Shaping a nanobody against a FeoA-like domain

The site on this small protein mixes two kinds of chemistry. Positively charged arginine and lysine side chains lie among hydrophobic ones, across strands, loops and a neighbouring helix, so a binder has to cover the greasy parts without stranding the charges. The target was a FeoA-like domain-containing ferrous iron transporter protein from Planctomycetota, and the binder was a 123-residue nanobody. All the structures and binding effects described here came from a structure prediction model, and none was measured in a laboratory.

Target sequence: MVNSVVSLKTLLPGQFGEVFRLEGRPEDIHRLEEFGLGRGTRIEMFRAGNPCIVRMGSNKVCLRLDRALDVLVRSVG

Starting nanobody: QVQLVESGGGLAQAGGSLRLSCAASGRTSSISIMAWFRQPPGKEREFVAAGLWSGDYTYYADSVKGRFTISRDNAKNTVYLQMNSLKPEDTAVYYCAAIGIGNFDGPEGYDYWGQGTQVTVSS

Here is the predicted structure of the unmutated complex.
Amino acid sequence: MVNSVVSLKTLLPGQFGEVFRLEGRPEDIHRLEEFGLGRGTRIEMFRAGNPCIVRMGSNKVCLRLDRALDVLVRSVG
Amino acid sequence: QVQLVESGGGLAQAGGSLRLSCAASGRTSSISIMAWFRQPPGKEREFVAAGLWSGDYTYYADSVKGRFTISRDNAKNTVYLQMNSLKPEDTAVYYCAAIGIGNFDGPEGYDYWGQGTQVTVSS
């Protein structure tokens, strides 16, 4: 039985994920946390692509994700 | 380093049109979003419009939606704000702004700003 943990960038527009883990250099992780992308945060893929736009409540954040910086989420629909 | 320079401001009559330009120079490859903000007399700077540097996503404040259009000329590293159906309440200093990553629907998230261009709409 596998819980679906995927890269945020694989979500389709309108899908939600819950932040499971941030991957990257410590300074980049801290910056993402300052944007509000901490573990347990529910986020919506608002605009897919790279850069992508995600929504957390009323806030929208533009992100560039790659092999060196990624956000892993549990898909919640 | 990114430098932004606005132009195209001026005087317009209500119902008229103006087109603002924002020329970007420097390390423009670091830009993800370009935006326009404005500061009406005696008020705080407020969001107007934003778009992906790639040009395929745009987002507008409700007060300008349907009247203002943000666009980009890829060849010139220039972003435009086409302002139609102007109203006296559109009078403000208009600022161009840019961000690489982060929050983009408020001014606090933007890394780079122009000096501003005055737009005045008379009744």

Residues are numbered sequentially along each chain, not by an antibody scheme. In the starting model, the binder's CDR1 lay against target P51, C62 and R64, and its CDR2 against target F46, R47 and I53. CDR3 ran along the target strand from K60 to L63. A script chose the mutations, which were all in the binder, and each trial was built on and compared with the best design so far, the baseline.

In trial 1, N103L in CDR3 was predicted to give binding equivalent to that of the baseline. The asparagine had only grazed target F35, N59, K60 and V61, whereas leucine settled against F35 and N59. Binder I101 also reached target L32, and the backbone of binder G109 hydrogen-bonded to target R31. Leucine seems a natural neighbour for a phenylalanine, but these contacts brought no clear gain, and the mutation was left behind.

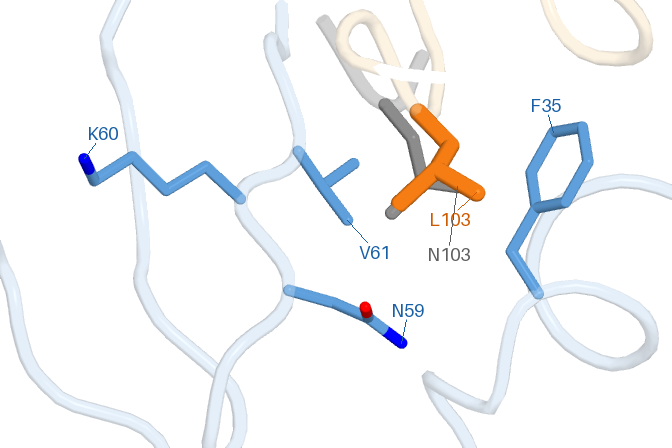
N103L beside target F35, N59, K60 and V61, with the old side chain in gray, the new one in orange and target residues in blue. The close-ups each come from a single predicted structure, whose polar contacts are dashed; some don't hold up in repeat predictions, and the text doesn't count them.

S32M in CDR1, trial 2, appeared detrimental to predicted binding. The serine had rested on target P51 and hydrogen-bonded to R64, and with methionine the model could not place the nanobody reliably. Losing the hydroxyl and adding length in a close-fitting spot could both have contributed.

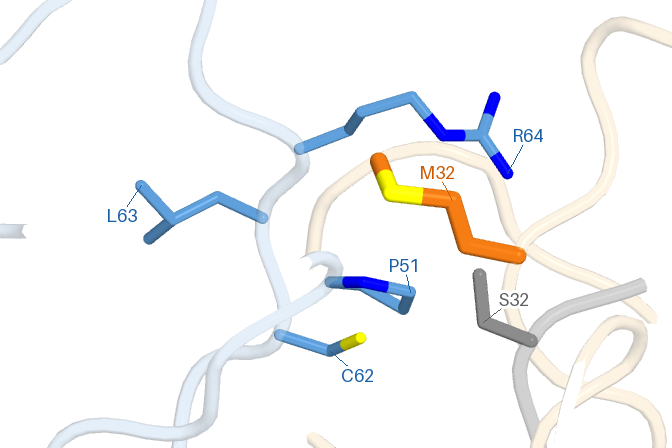
S32M with target P51, C62, L63 and R64.

Against the target, the G100V and F104Y variant of trial 3 was predicted to perform worse than the baseline. In CDR3, G100 had lightly brushed target C62 and R64, while F104 lay on I53, K60, V61 and C62. No dependable complex emerged. Valine may have restricted the loop, or the tyrosine hydroxyl may have suited a largely nonpolar patch poorly, but the pair cannot be separated.

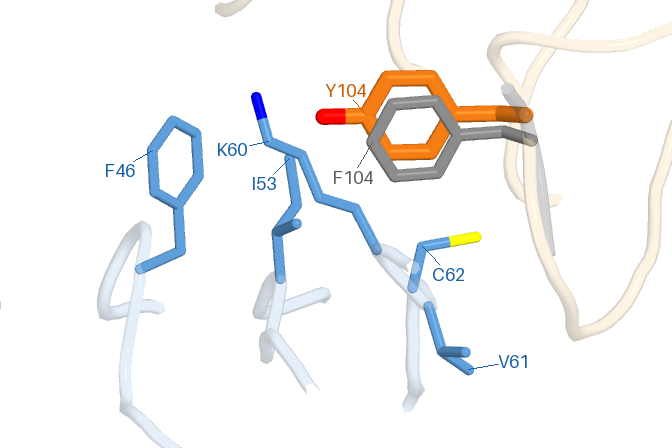
F104Y with target F46, I53, K60, V61 and C62.

Trial 4, G102L in CDR3, produced looser predicted binding than the baseline. The glycine had made a main-chain hydrogen bond with the main chain of target C62, and the leucine variant had no trustworthy pose. Such a bond brings two chains close together, possibly too close for a bulky side chain.

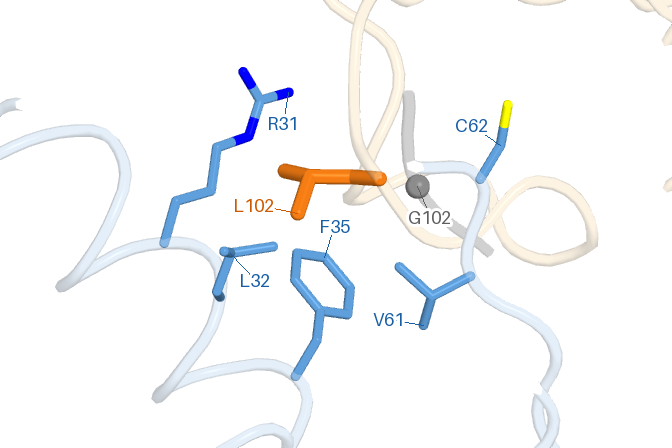
G102L with target R31, L32, F35, V61 and C62.

In trial 5, G102S appeared harmful to binding in the prediction. Again the model lost confidence in the complex that had paired this residue with target C62. Serine is small and polar, so leucine's bulk was probably not the whole story. There may be no room for any side chain, or the loop may need backbone angles that only glycine adopts easily.

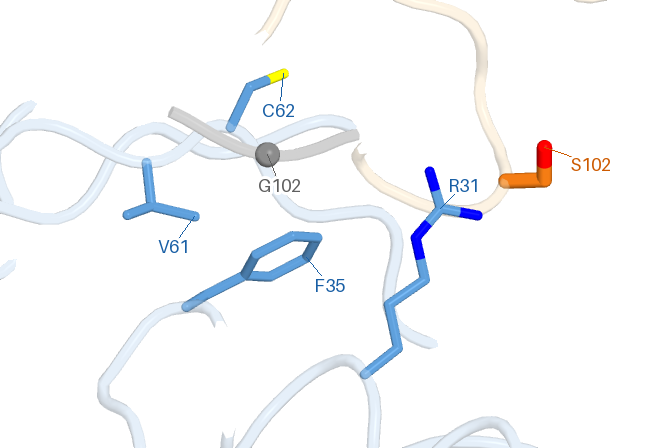
G102S laid onto the baseline's pose, with target R31, F35, V61 and C62.

The D105S variant of trial 6 was computed to perform worse against the target than the baseline. This CDR3 aspartate had made only glancing contact with target S58, N59 and K60, yet without it the placement became uncertain. Those contacts hardly explain the result, although a negative charge near the lysine, or a role in shaping the loop, might.

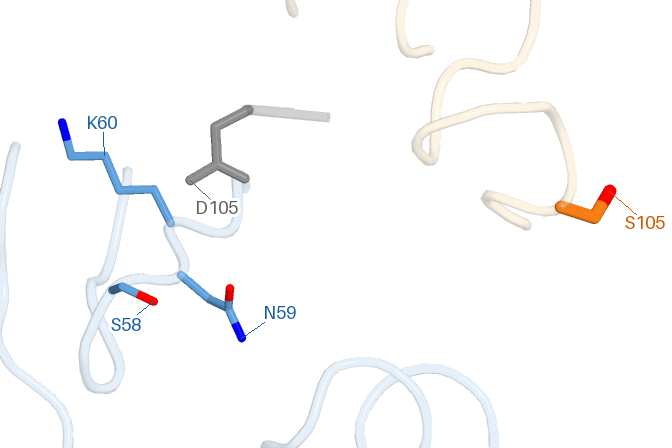
D105S laid onto the baseline's pose, with target S58, N59 and K60.

F104I, in trial 7, produced far tighter predicted binding and became the new baseline. Phenylalanine had covered target I53, K60, V61 and C62. Isoleucine kept all but V61 and added a backbone-to-backbone hydrogen bond with K60. My reading is that the smaller, beta-branched side chain, which favors an extended backbone, let CDR3 lie closer along the target strand. In this model, neighbouring binder D105 also engaged target N59 and K60, making a salt bridge with the lysine and a hydrogen bond to its backbone.

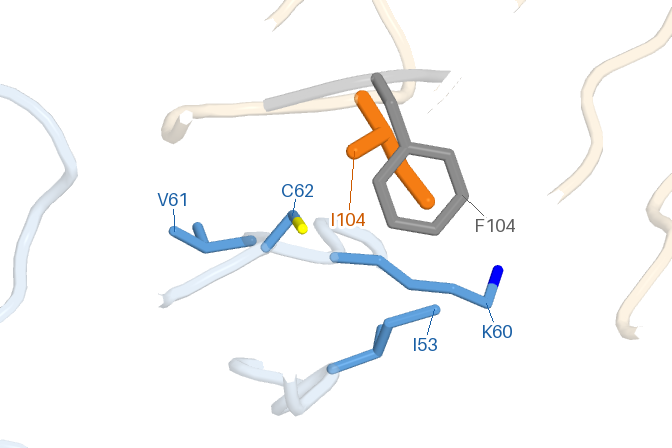
F104I with target I53, K60, V61 and C62.

Trial 8 combined I104L and D105G, which appeared severely detrimental to predicted binding. Both residues had gripped the target around K60, and the variant could not be positioned with confidence. Leucine moves the branch point away from the backbone, while glycine removes the carboxylate and loosens the chain. Either could have done the damage, though D105 had already looked sensitive.

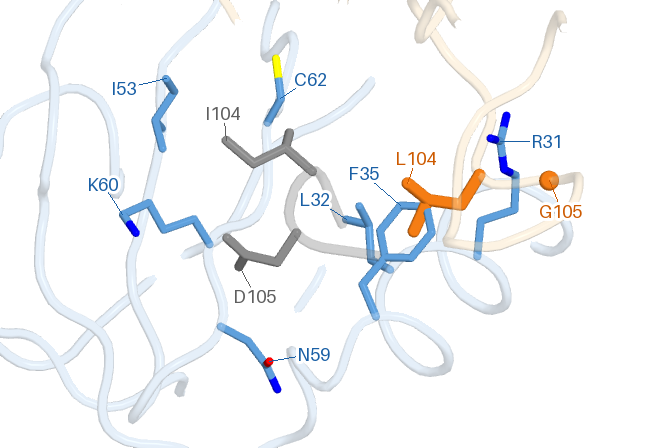
I104L and D105G laid onto the baseline's pose, with target R31, F35, I53, N59, K60 and C62.

Against the target, the L52M and G102N variant of trial 9 fared far worse than the baseline in the prediction. L52 in CDR2 had leaned on target R47, G102 had paired with C62, and the variant gave no reliable arrangement. The earlier substitutions at 102 make the asparagine the likelier cause, but methionine was not tested alone.

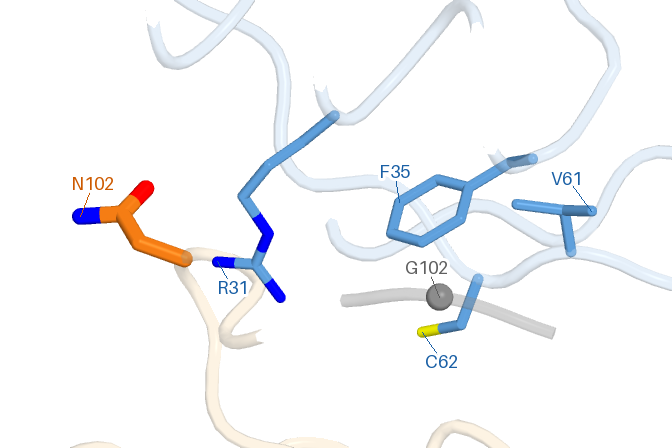
G102N laid onto the baseline's pose, with target R31, F35, V61 and C62.

In trial 10, I33V in CDR1 gave predicted binding about equal to the baseline's and was not kept. Valine touched target C62 as isoleucine had, although binder I104 lost its own contact with that cysteine. The extra carbon of isoleucine apparently mattered little.

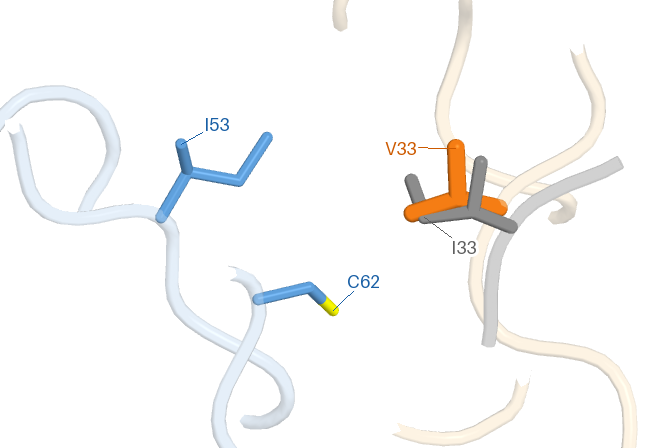
I33V with target I53 and C62.

I101Q in CDR3, trial 11, appeared beneficial to predicted binding and was carried forward. Isoleucine had lain among target R31, F35, L63 and R64. Glutamine stayed against F35 and hydrogen-bonded to the backbone of R64, and the backbone of binder S30 gained a bond to R64 too. An amide on a flexible stem can touch a nonpolar surface while reaching a polar partner, which plausibly outweighed the packing it gave up.

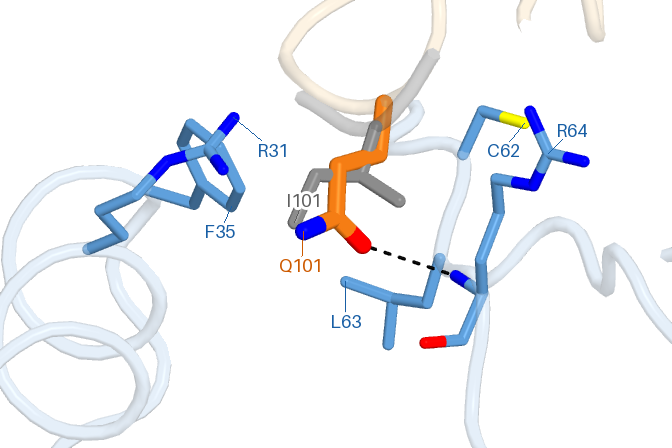
I101Q with target R31, F35, C62, L63 and R64.

The D56G variant of trial 12 was predicted to perform on par with the baseline, which stayed unchanged. This CDR2 aspartate had formed a salt bridge with target R47, and glycine made no lasting contact. Exposed ion pairs often contribute little because water competes for both partners, and that may have applied here.

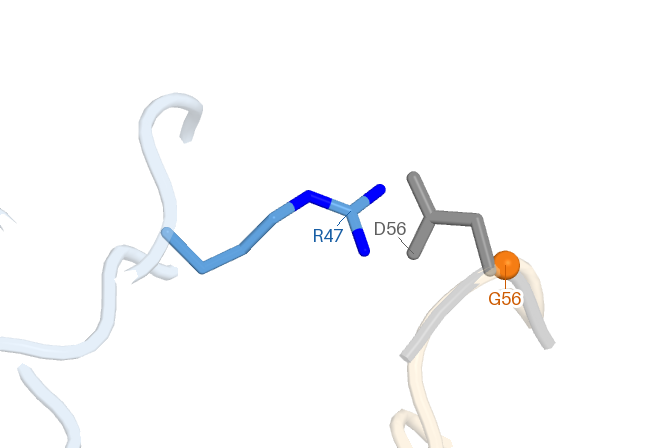
D56G with target R47.

Trial 13, Y59I in CDR2, produced computed binding equivalent to the baseline's and was set aside. Tyrosine had only skimmed target K60, and isoleucine found no consistent partner. The aromatic ring seemed to contribute little, and a hydrophobic replacement offered nothing to the lysine's charge.

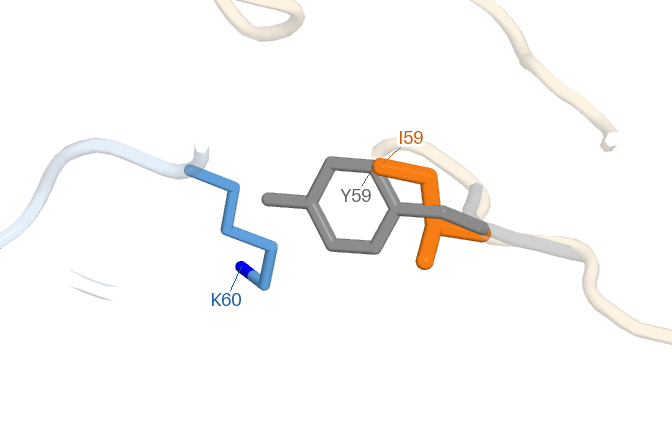
Y59I with target K60.

In trial 14, I33L appeared inconsequential for predicted binding and was not adopted. Leucine gave up the contact with target C62 and only brushed I53. Together with the valine result, this suggested that binder position 33 tolerates different aliphatic shapes.

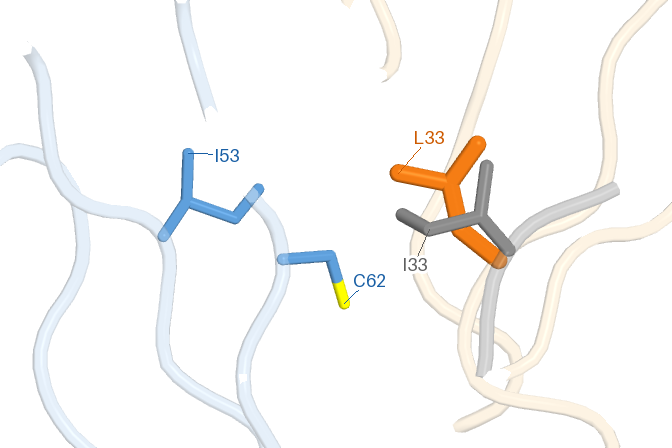
I33L with target I53 and C62.

Against the target, the G102I variant of trial 15 was modelled as far worse than the baseline. The glycine's backbone bond to target C62 gave way to a complex the model could not settle. Small, large, polar and nonpolar replacements had now all accompanied losses, consistent with a need for glycine itself.

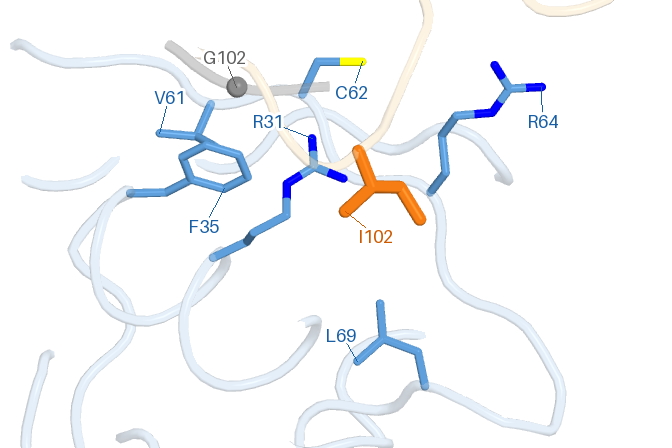
G102I laid onto the baseline's pose, with target R31, F35, V61, C62, R64 and L69.

D105I, in trial 16, produced far looser predicted binding than the baseline. The aspartate had sat against target N59 and K60 and hydrogen-bonded to the K60 backbone, while the isoleucine variant had no credible pose. Isoleucine cannot offer a side-chain hydrogen bond, and since serine had not sufficed either, the carboxylate's charge or geometry probably mattered.

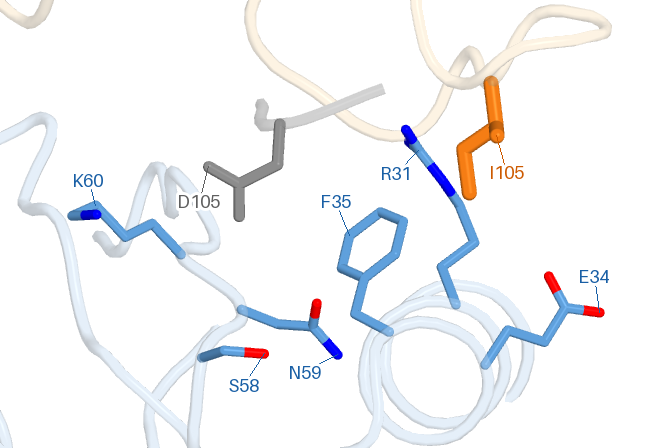
D105I laid onto the baseline's pose, with target R31, E34, F35, S58, N59 and K60.

Trial 17 paired Y59D with N103L, which together appeared beneficial to predicted binding and entered the baseline. Where tyrosine had skimmed target K60, binder D59 made a salt bridge with it, and L103 turned asparagine's marginal contacts into packing against target F35 and N59. Binder I104 regained target V61 and binder D111 formed a salt bridge with target R31, while Q101 left F35. N103L alone had been neutral, which makes the new charge an attractive explanation. But that was on an earlier baseline, and Y59D was never isolated, so the credit belongs to the pair.

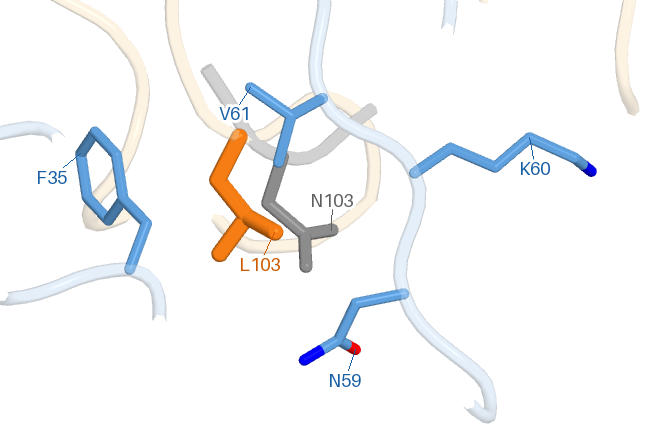
N103L with target F35, N59, K60 and V61.

The I31F and Y110Q variant of trial 18 was predicted to perform about as well against the target as the baseline and was not retained. Binder residue 31 in CDR1 bonded to target R64 through its backbone with either side chain, and residue 110 in CDR3 remained at the fringe of target R31. Binder Q101 lost a contact with target L63. Neither mutated side chain seemed to carry much of the interface.

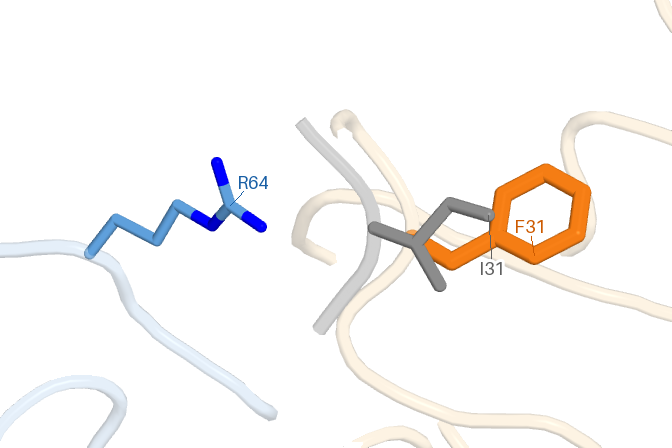
I31F with target R64.

The best design overall was therefore the one from trial 17, carrying Y59D, I101Q, N103L and F104I. It was predicted to bind far better than the starting nanobody, with a confidently modelled interface.

Final nanobody: QVQLVESGGGLAQAGGSLRLSCAASGRTSSISIMAWFRQPPGKEREFVAAGLWSGDYTDYADSVKGRFTISRDNAKNTVYLQMNSLKPEDTAVYYCAAIGQGLIDGPEGYDYWGQGTQVTVSS

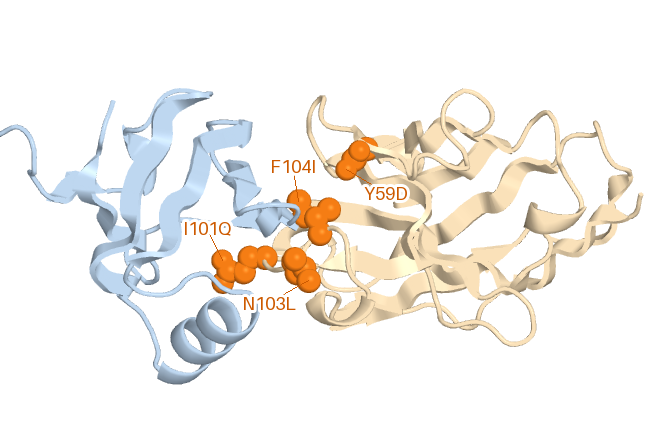
The final complex, with the target in pale blue, the binder in pale orange and the side chains that differ from the start as orange spheres.

The predictions favor a binder whose CDR3 lies close along the target strand, with backbone bonds from binder 102 to target C62 and from 104 to K60. That means glycine at 102, isoleucine in preference to phenylalanine at 104 over target I53, V61 and C62, and aspartate at 105 beside target N59. They also favor glutamine at 101 to reach the backbone of target R64, and serine at 32 beside target P51 and R64. Aspartate at 59 facing target K60 and leucine at 103 against target F35 were favored as a pair.

Binder position 33 accepted other aliphatic residues, and 31, 56 and 110 looked forgiving. Binder Y57, over target F46 and I53, and D111, paired with target R31, were never varied, so their importance is unknown. The predictions argue against adding a side chain at 102, removing the carboxylate at 105, or putting a long nonpolar residue at 32.